Q: What surface of the target, a tail assembly chaperone, does this 81-residue minibinder cover? Here are the sequences.

Target: MAIQRIIIDVAMLDGTEHTGLVITTADRMQLAATARRHKWGTLQDDPDRSLTFLAWCAMRRLGLFAGTWDDFVNQSETITAPETEDVDPTRPAIPAG

Starting binder: MAEEITEEELKGLSPEFQKTVRRFLKIMERAERGEGVSRSELFAAAERLVDAFAKSDGDDDAEEDVFMRAMLRFAARIERQ

Computed backbone of the complex, before any changes:
């Protein structure tokens, strides 16, 4: 079974870094609504903007950033999302019954 | 906790979005009082808010900020239930 989490790392222009930000359903709902409103298209159409927006949502939710979307765009340097990882690879594989 | 959405902020929203935000807040308040709001009802309220925001012809940071704060309140409620 593959349970996938979207994890985002953020580097800000002021030098601060935030790693391991887990994206929630609420974050994704905010992106979907905003993308519809502004006609941004899908994640495939503009992955950098979508990832940046998800990072902003997560940082607002976690209390790590208090500014607007425009503030975040102007103050963030790098947003990276490592490939989605499956279950911890050190666990033994368990055959399906 | 999410910052509380003020009456002044509500009055600044487009009429249709304001109506939806007010309905959403009433549902969140009922849930916070323990009045038997299910997860399905919470998600339905959030979906209506999302749809209203996406369709709103407002184009300023104030509507986006209110939407963000409303969704943070929803996220906090869902985590408790």
């Amino acid at each position: 079974m593959a349970i996938q989490r979207i994890i985002i790392d953020v580097a800000m222009l002021d030098g601060t870094e935030h790693t391991g930000l887990v994206i929630t359903t609420a974050d994704r709902m905010q992106l979907a609504a905003t993308a519809r409103r502004h006609k941004w298209g899908t994640l495939q159409d503009d992955p950098d903007r979508s990832l940046t927006f998800l990072a902003w949502c997560a940082m607002r939710r976690l209390g790590l950033f208090a500014g607007t979307w425009d503030d975040f765009v102007n103050q963030s340097e790098t947003i990276t999302a490592p490939e989605t990882e499956d279950v911890d690879p050190t666990r033994p594989a368990i055959p399906a019954g | 906790m999410a910052e509380e959405i003020t009456e002044e902020e509500l009055k600044g929203l487009s009429p249709e979005f304001q109506k939806t935000v007010r309905r959403f807040l009433k549902i969140m308040e009922r849930a916070e009082r323990g009045e038997g709001v299910s997860r399905s009802e919470l998600f339905a309220a959030a979906e209506r808010l999302v749809d209203a925001f996406a369709k709103s012809d407002g184009d300023d940071d104030a509507e986006e900020d209110v939407f963000m704060r409303a969704m943070l309140r929803f996220a906090a409620r869902i985590e408790r239930q």

A: It covers a helical face, with nonpolar side chains such as the target's M29 and A33 beside its basic R36 and R37. The binder meets it mainly through helices 3 and 4. All structures and binding outcomes here come from computation, not experiment.

Q: Does F53I+E64R in the binder help or hurt?

A: It hurts badly in the prediction. Originally, F53 in helix 3 lies against the target's A33, T34 and R37, and E64 in helix 4 hydrogen-bonds to the target's H38. The variant has no reliable placement, so its contacts are unknown. Losing a ring or adding positive charge near a basic surface could each be responsible.

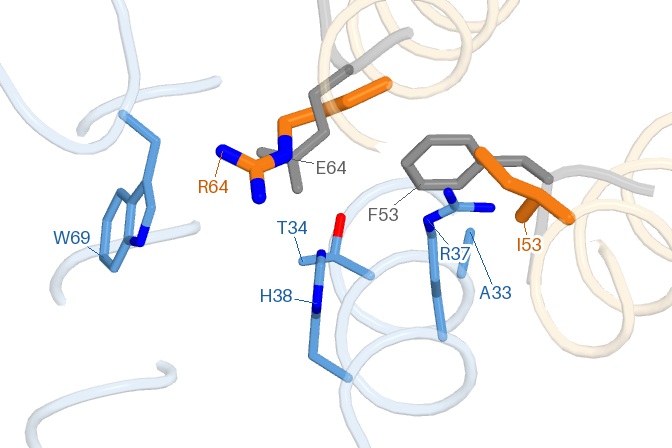
F53I+E64R near the target's A33, T34, R37, H38 and W69, with old side chains gray, new ones orange and target residues blue. Here and below, any dashes link polar atoms that lie close in one sampled model; some don't hold up in repeat predictions, and the text doesn't count them.

Q: Could E64L boost binding?

A: Yes, the predicted gain is large. Leucine gives up the hydrogen bond to the target's H38 and nestles against its F53, W56 and W69, while the binder's D60 gains a salt bridge to the target's R37. That aromatic cluster probably suits a hydrocarbon far better than a carboxylate. This variant becomes the incumbent.

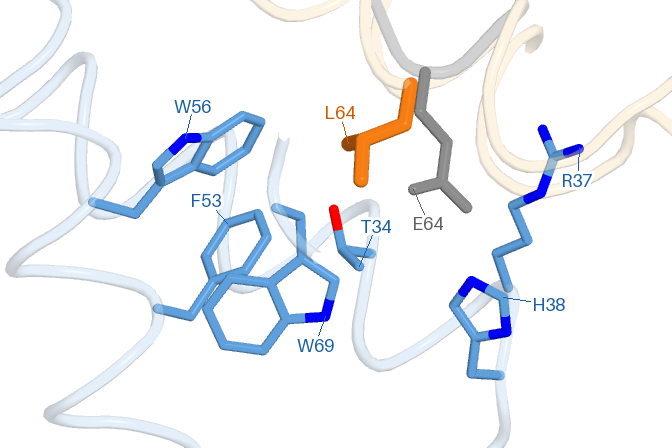
E64L with the target's T34, R37, H38, F53, W56 and W69.

Q: Does F43P weaken or strengthen the association?

A: It is predicted to weaken it greatly. F43 in helix 3 only grazes the target's T25 and M29, but proline keeps no lasting contact, and the binder's F74 loses hold of M29 too. Proline lacks a backbone NH, so it may also distort the helix.

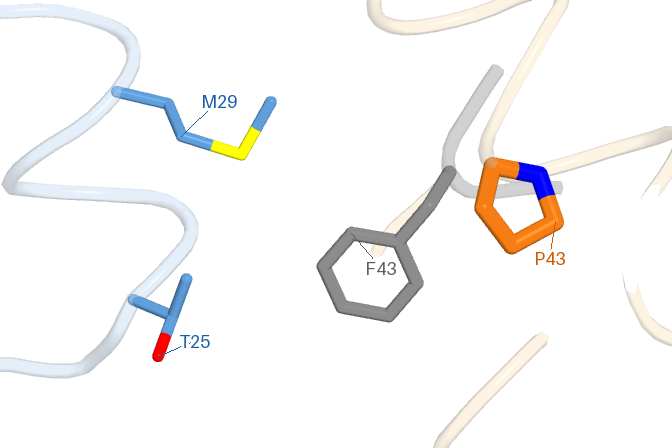
F43P with the target's T25 and M29.

Q: Does V50A+F53Y leave affinity intact?

A: Predicted affinity actually increases, and both mutations join the incumbent. In helix 3, alanine only brushes the target's M29 and A33, where valine packed. Tyrosine keeps the old ring's contacts with the target's A33, T34 and R37, including the backbone hydrogen bond to R37. The binder's D60 now rests against the target's R37 and H38, and the binder's M71 reaches the target's A26. The helices may settle more snugly, but neither mutation can be credited alone.

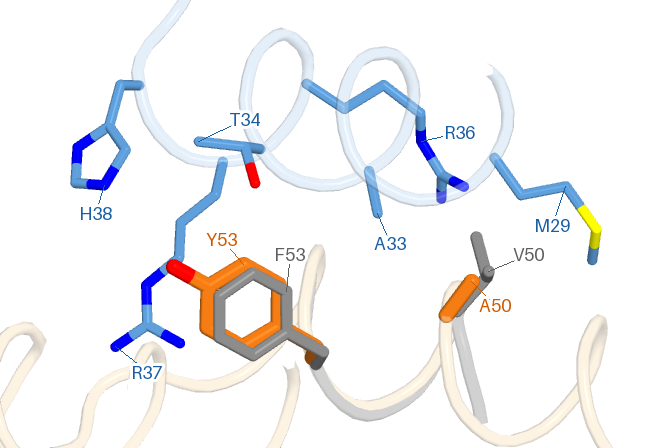
V50A+F53Y with the target's M29, A33, T34, R36, R37 and H38.

Q: Does F43W help or hurt?

A: Neither, by the prediction. Tryptophan touches the target's T25 as well as the M29 that phenylalanine already covers. The binder's A50 gains contact with M29 while its M71 loses it, so the bigger ring seems merely to redistribute packing. F43 stays.

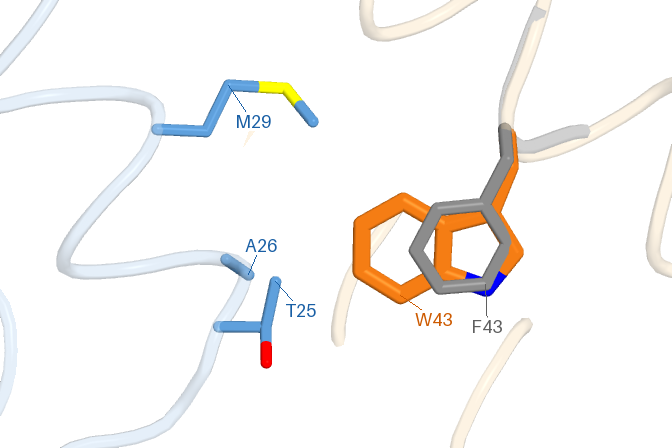
F43W with the target's T25, A26 and M29.

Q: Could L64V improve binding?

A: No, predicted binding falls sharply. Valine loses leucine's contacts with the target's F53, W56 and W69, and the binder's D60 loses its packing on the target's R37 and H38 and its hydrogen bond to H38. Being nonpolar is apparently not enough: valine is shorter, probably too short to reach the rings, and less comfortable in a helix.

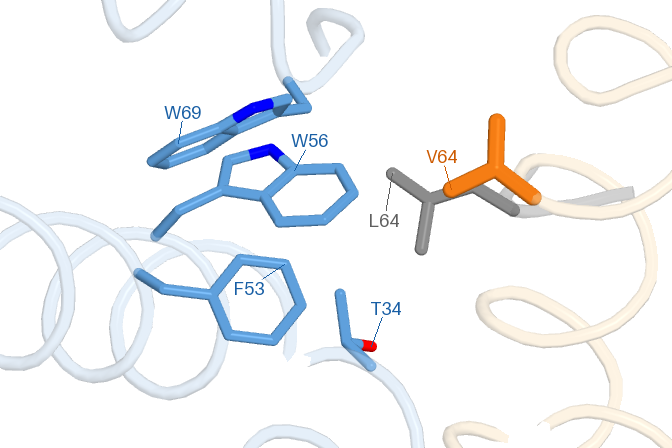
L64V with the target's T34, F53, W56 and W69.

Q: Does the binder's R69L weaken or strengthen the association?

A: It strengthens the modelled association and is carried forward. Both side chains, on helix 4, only skim the target's R60, and the binder's D60 stops packing on the target's R37, so the contacts don't explain the gain. Removing a positive charge near R60 may contribute.

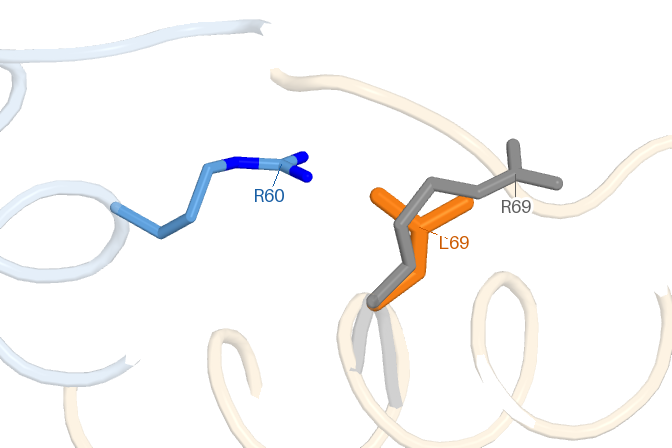
R69L with the target's R60.

Q: Does F67R preserve affinity?

A: No, predicted affinity drops steeply. F67 in helix 4 sits against the target's Q30 and A33, and with arginine the binder finds no dependable pose. A flat, nonpolar ring likely suits this central spot, where a charge would be costly to bury.

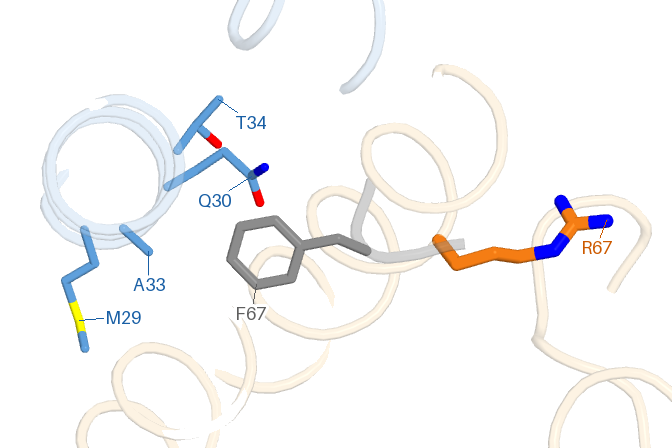
F67R with the target's M29, Q30, A33 and T34.

Q: Does M68N help or hurt?

A: Neither, as computed. Methionine, on helix 4, lies across the target's Q30, W56, C57 and R60. Asparagine keeps W56, loses C57, and hydrogen-bonds to Q30 and R60. Those bonds plausibly make up for the lost packing. The incumbent keeps M68.

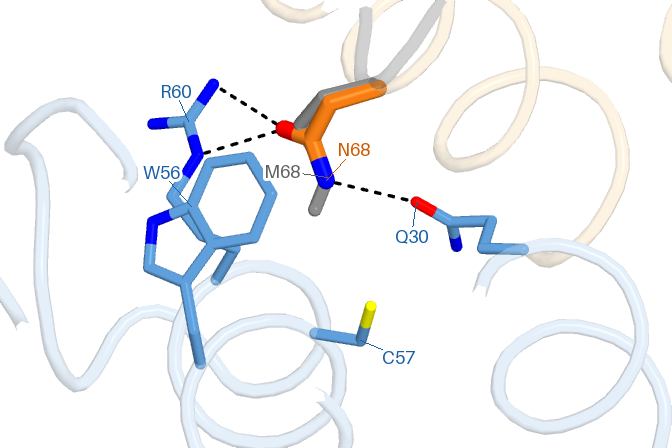
M68N with the target's Q30, W56, C57 and R60.

Q: Could E3F boost binding?

A: No, it is predicted to reduce binding. E3, in the binder's N-terminal loop, forms a salt bridge with the target's R60, whereas phenylalanine finds no steady partner. The binder's D60 regains packing on the target's R37, but that apparently cannot replace the charge pair.

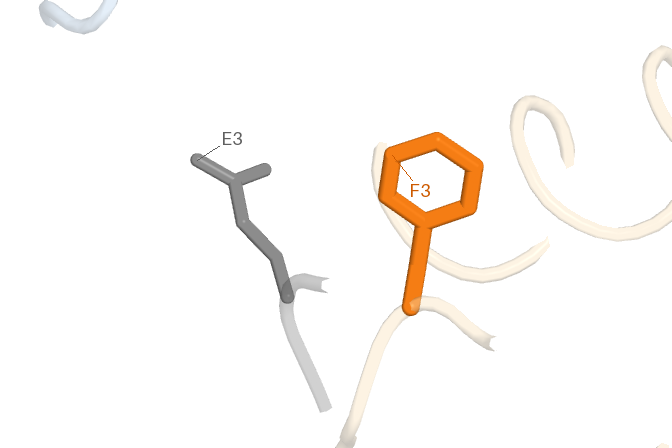
E3F, with the old binder overlaid on the new pose and no target residue near enough to draw.

Q: Does the binder's L69Y weaken or strengthen the association?

A: The prediction is that it weakens it. Leucine's glancing contact with the target's R60 disappears, which seems too little to explain the loss. Tyrosine is uncharged too, so removing arginine's charge cannot be all that matters here. Leucine's smaller size or its preference for helices may count.

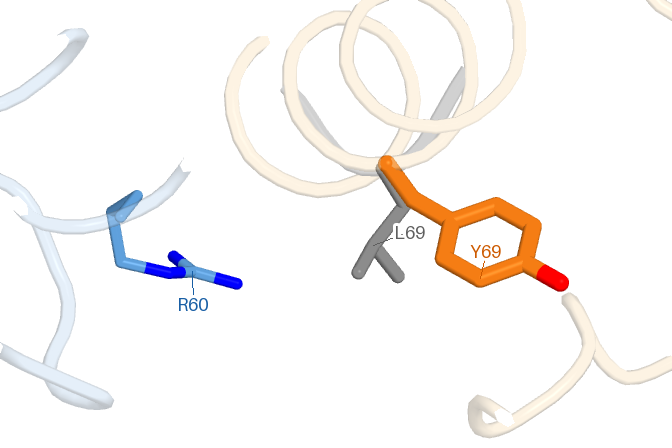
L69Y with the target's R60.

Q: Does E63D leave affinity intact?

A: Yes, predicted affinity holds about level. Either acid at this helix 4 position leans on the target's R37 and forms a salt bridge with it. The flexible arginine can presumably accommodate both lengths. E63 stays.

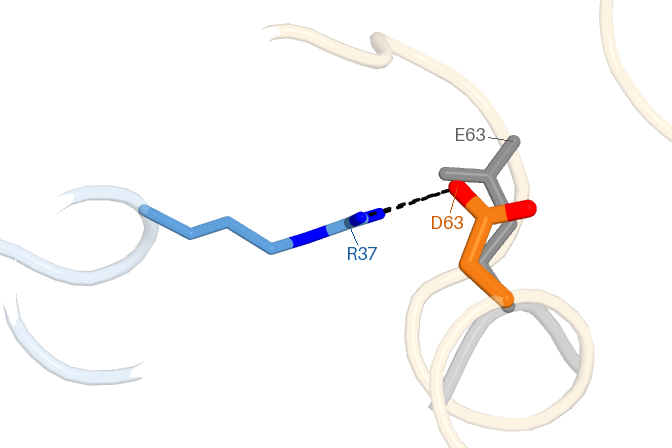
E63D with the target's R37.

Q: Does E3F+S56D help or hurt?

A: It hurts predicted binding severely. The binder again loses its salt bridge to the target's R60, while aspartate, like the loop serine it replaces, only grazes the target's R37. The drop exceeds that of E3F alone, suggesting that S56D adds a cost in this pairing, though the contacts don't show why.

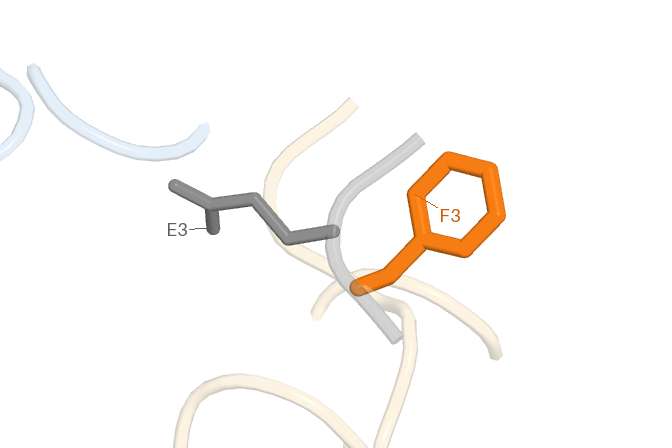
E3F from the E3F+S56D variant, with the old binder overlaid on the new pose and no target residue within drawing range.

Q: Could E8R+D65E boost binding?

A: No, binding is expected to stay about level. Position 8 in helix 1 has no lasting target contact with either residue. On helix 4, D65 just brushes the target's T68, while the longer glutamate forms a salt bridge with the target's R60. That bridge may be worth little, or E8R may offset it. Neither mutation is kept.

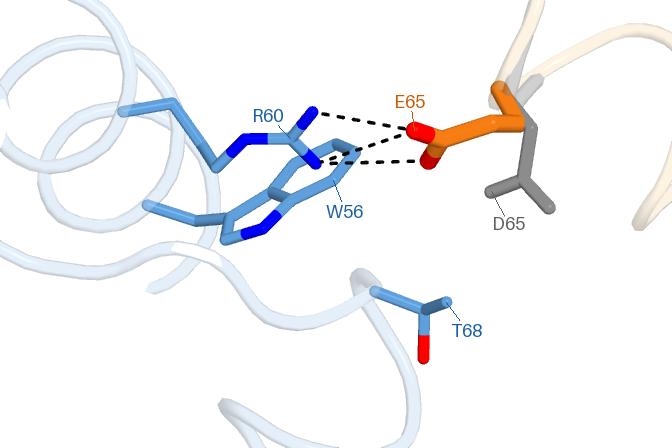
D65E with the target's W56, R60 and T68.

Q: Does M68Y weaken or strengthen the association?

A: It weakens the modelled association considerably. Tyrosine touches the target's R60 and hydrogen-bonds to the backbone of R60 and R61, but abandons methionine's contacts with the target's Q30, W56 and C57. The binder's L72 slips off the target's R60, although the binder's F74 gains the target's M29. Since asparagine is tolerated, the trouble is probably the rigid ring's bulk rather than polarity.

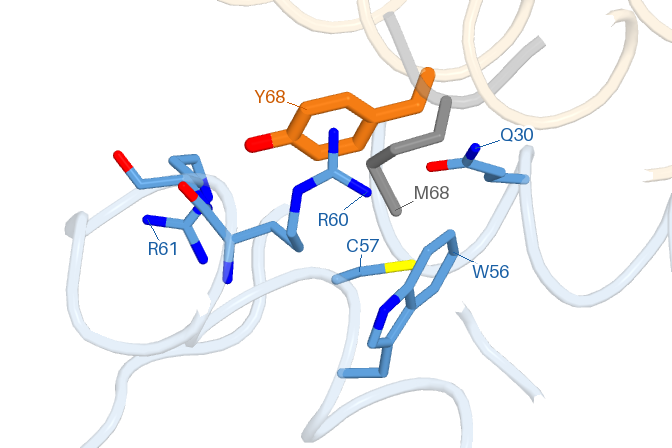
M68Y with the target's Q30, W56, C57, R60 and R61.

Q: Does L72Q leave affinity intact?

A: No, predicted affinity falls a long way. Leucine, on helix 4, packs against the target's R60 and R61, and glutamine keeps only R61. The loss comes even though the binder's D65 gains a salt bridge to the target's R60 and the binder's D60 packs on the target's R37. Arginine has a hydrocarbon stem, which leucine probably covers better.

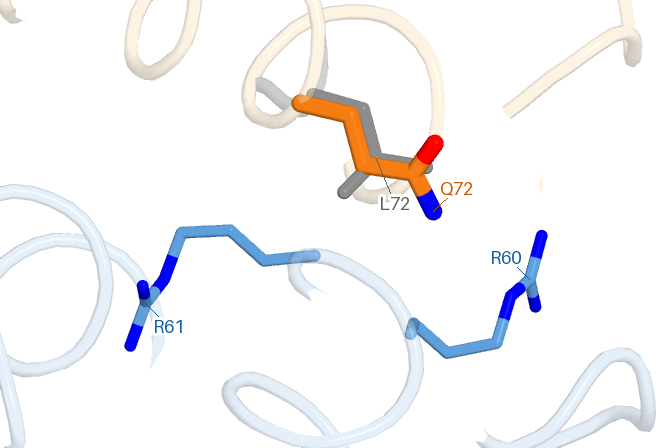
L72Q with the target's R60 and R61.

Q: Which design comes out best overall?

A: The incumbent carrying V50A+F53Y+E64L+R69L. It is predicted to bind far better than the start, with a confidently modelled interface.

Final binder: MAEEITEEELKGLSPEFQKTVRRFLKIMERAERGEGVSRSELFAAAERLADAYAKSDGDDDAELDVFMLAMLRFAARIERQ

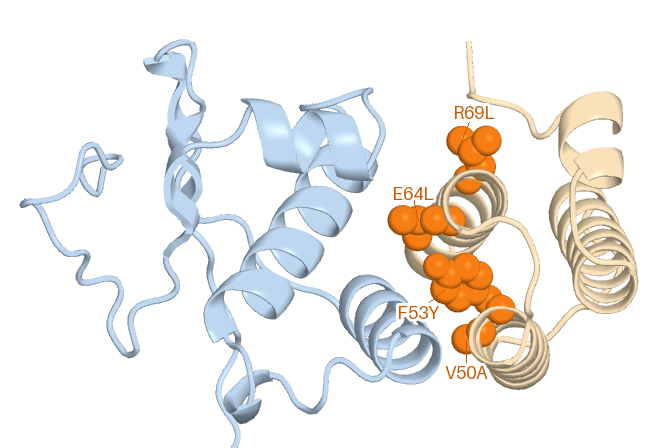
The final complex, with the target pale blue, the binder pale orange and side chains that differ from the start as orange spheres.

Q: What does this target want from a binder?

A: The predictions favor a well-fitted nonpolar core. The clearest gain comes from leucine at binder position 64, reaching the target's F53, W56 and W69. They also favor phenylalanine at 67 over the target's Q30 and A33, and leucine at 72 along the target's R60 and R61. Binder position 43 accepts either phenylalanine or tryptophan, and 68 either methionine or asparagine. Tyrosine at 53 is favored together with alanine at 50, and leucine is the preferred choice at 69.

Around that core, the predictions favor acids facing the target's arginines: the binder's E3 toward R60, and either acid at 63 toward R37. They disfavor proline at binder position 43, a short or charged side chain at 64, arginine at 67, tyrosine at 68 or 69, and glutamine at 72. New hydrogen bonds or salt bridges are not expected to guarantee a gain, especially when they come at the cost of packing.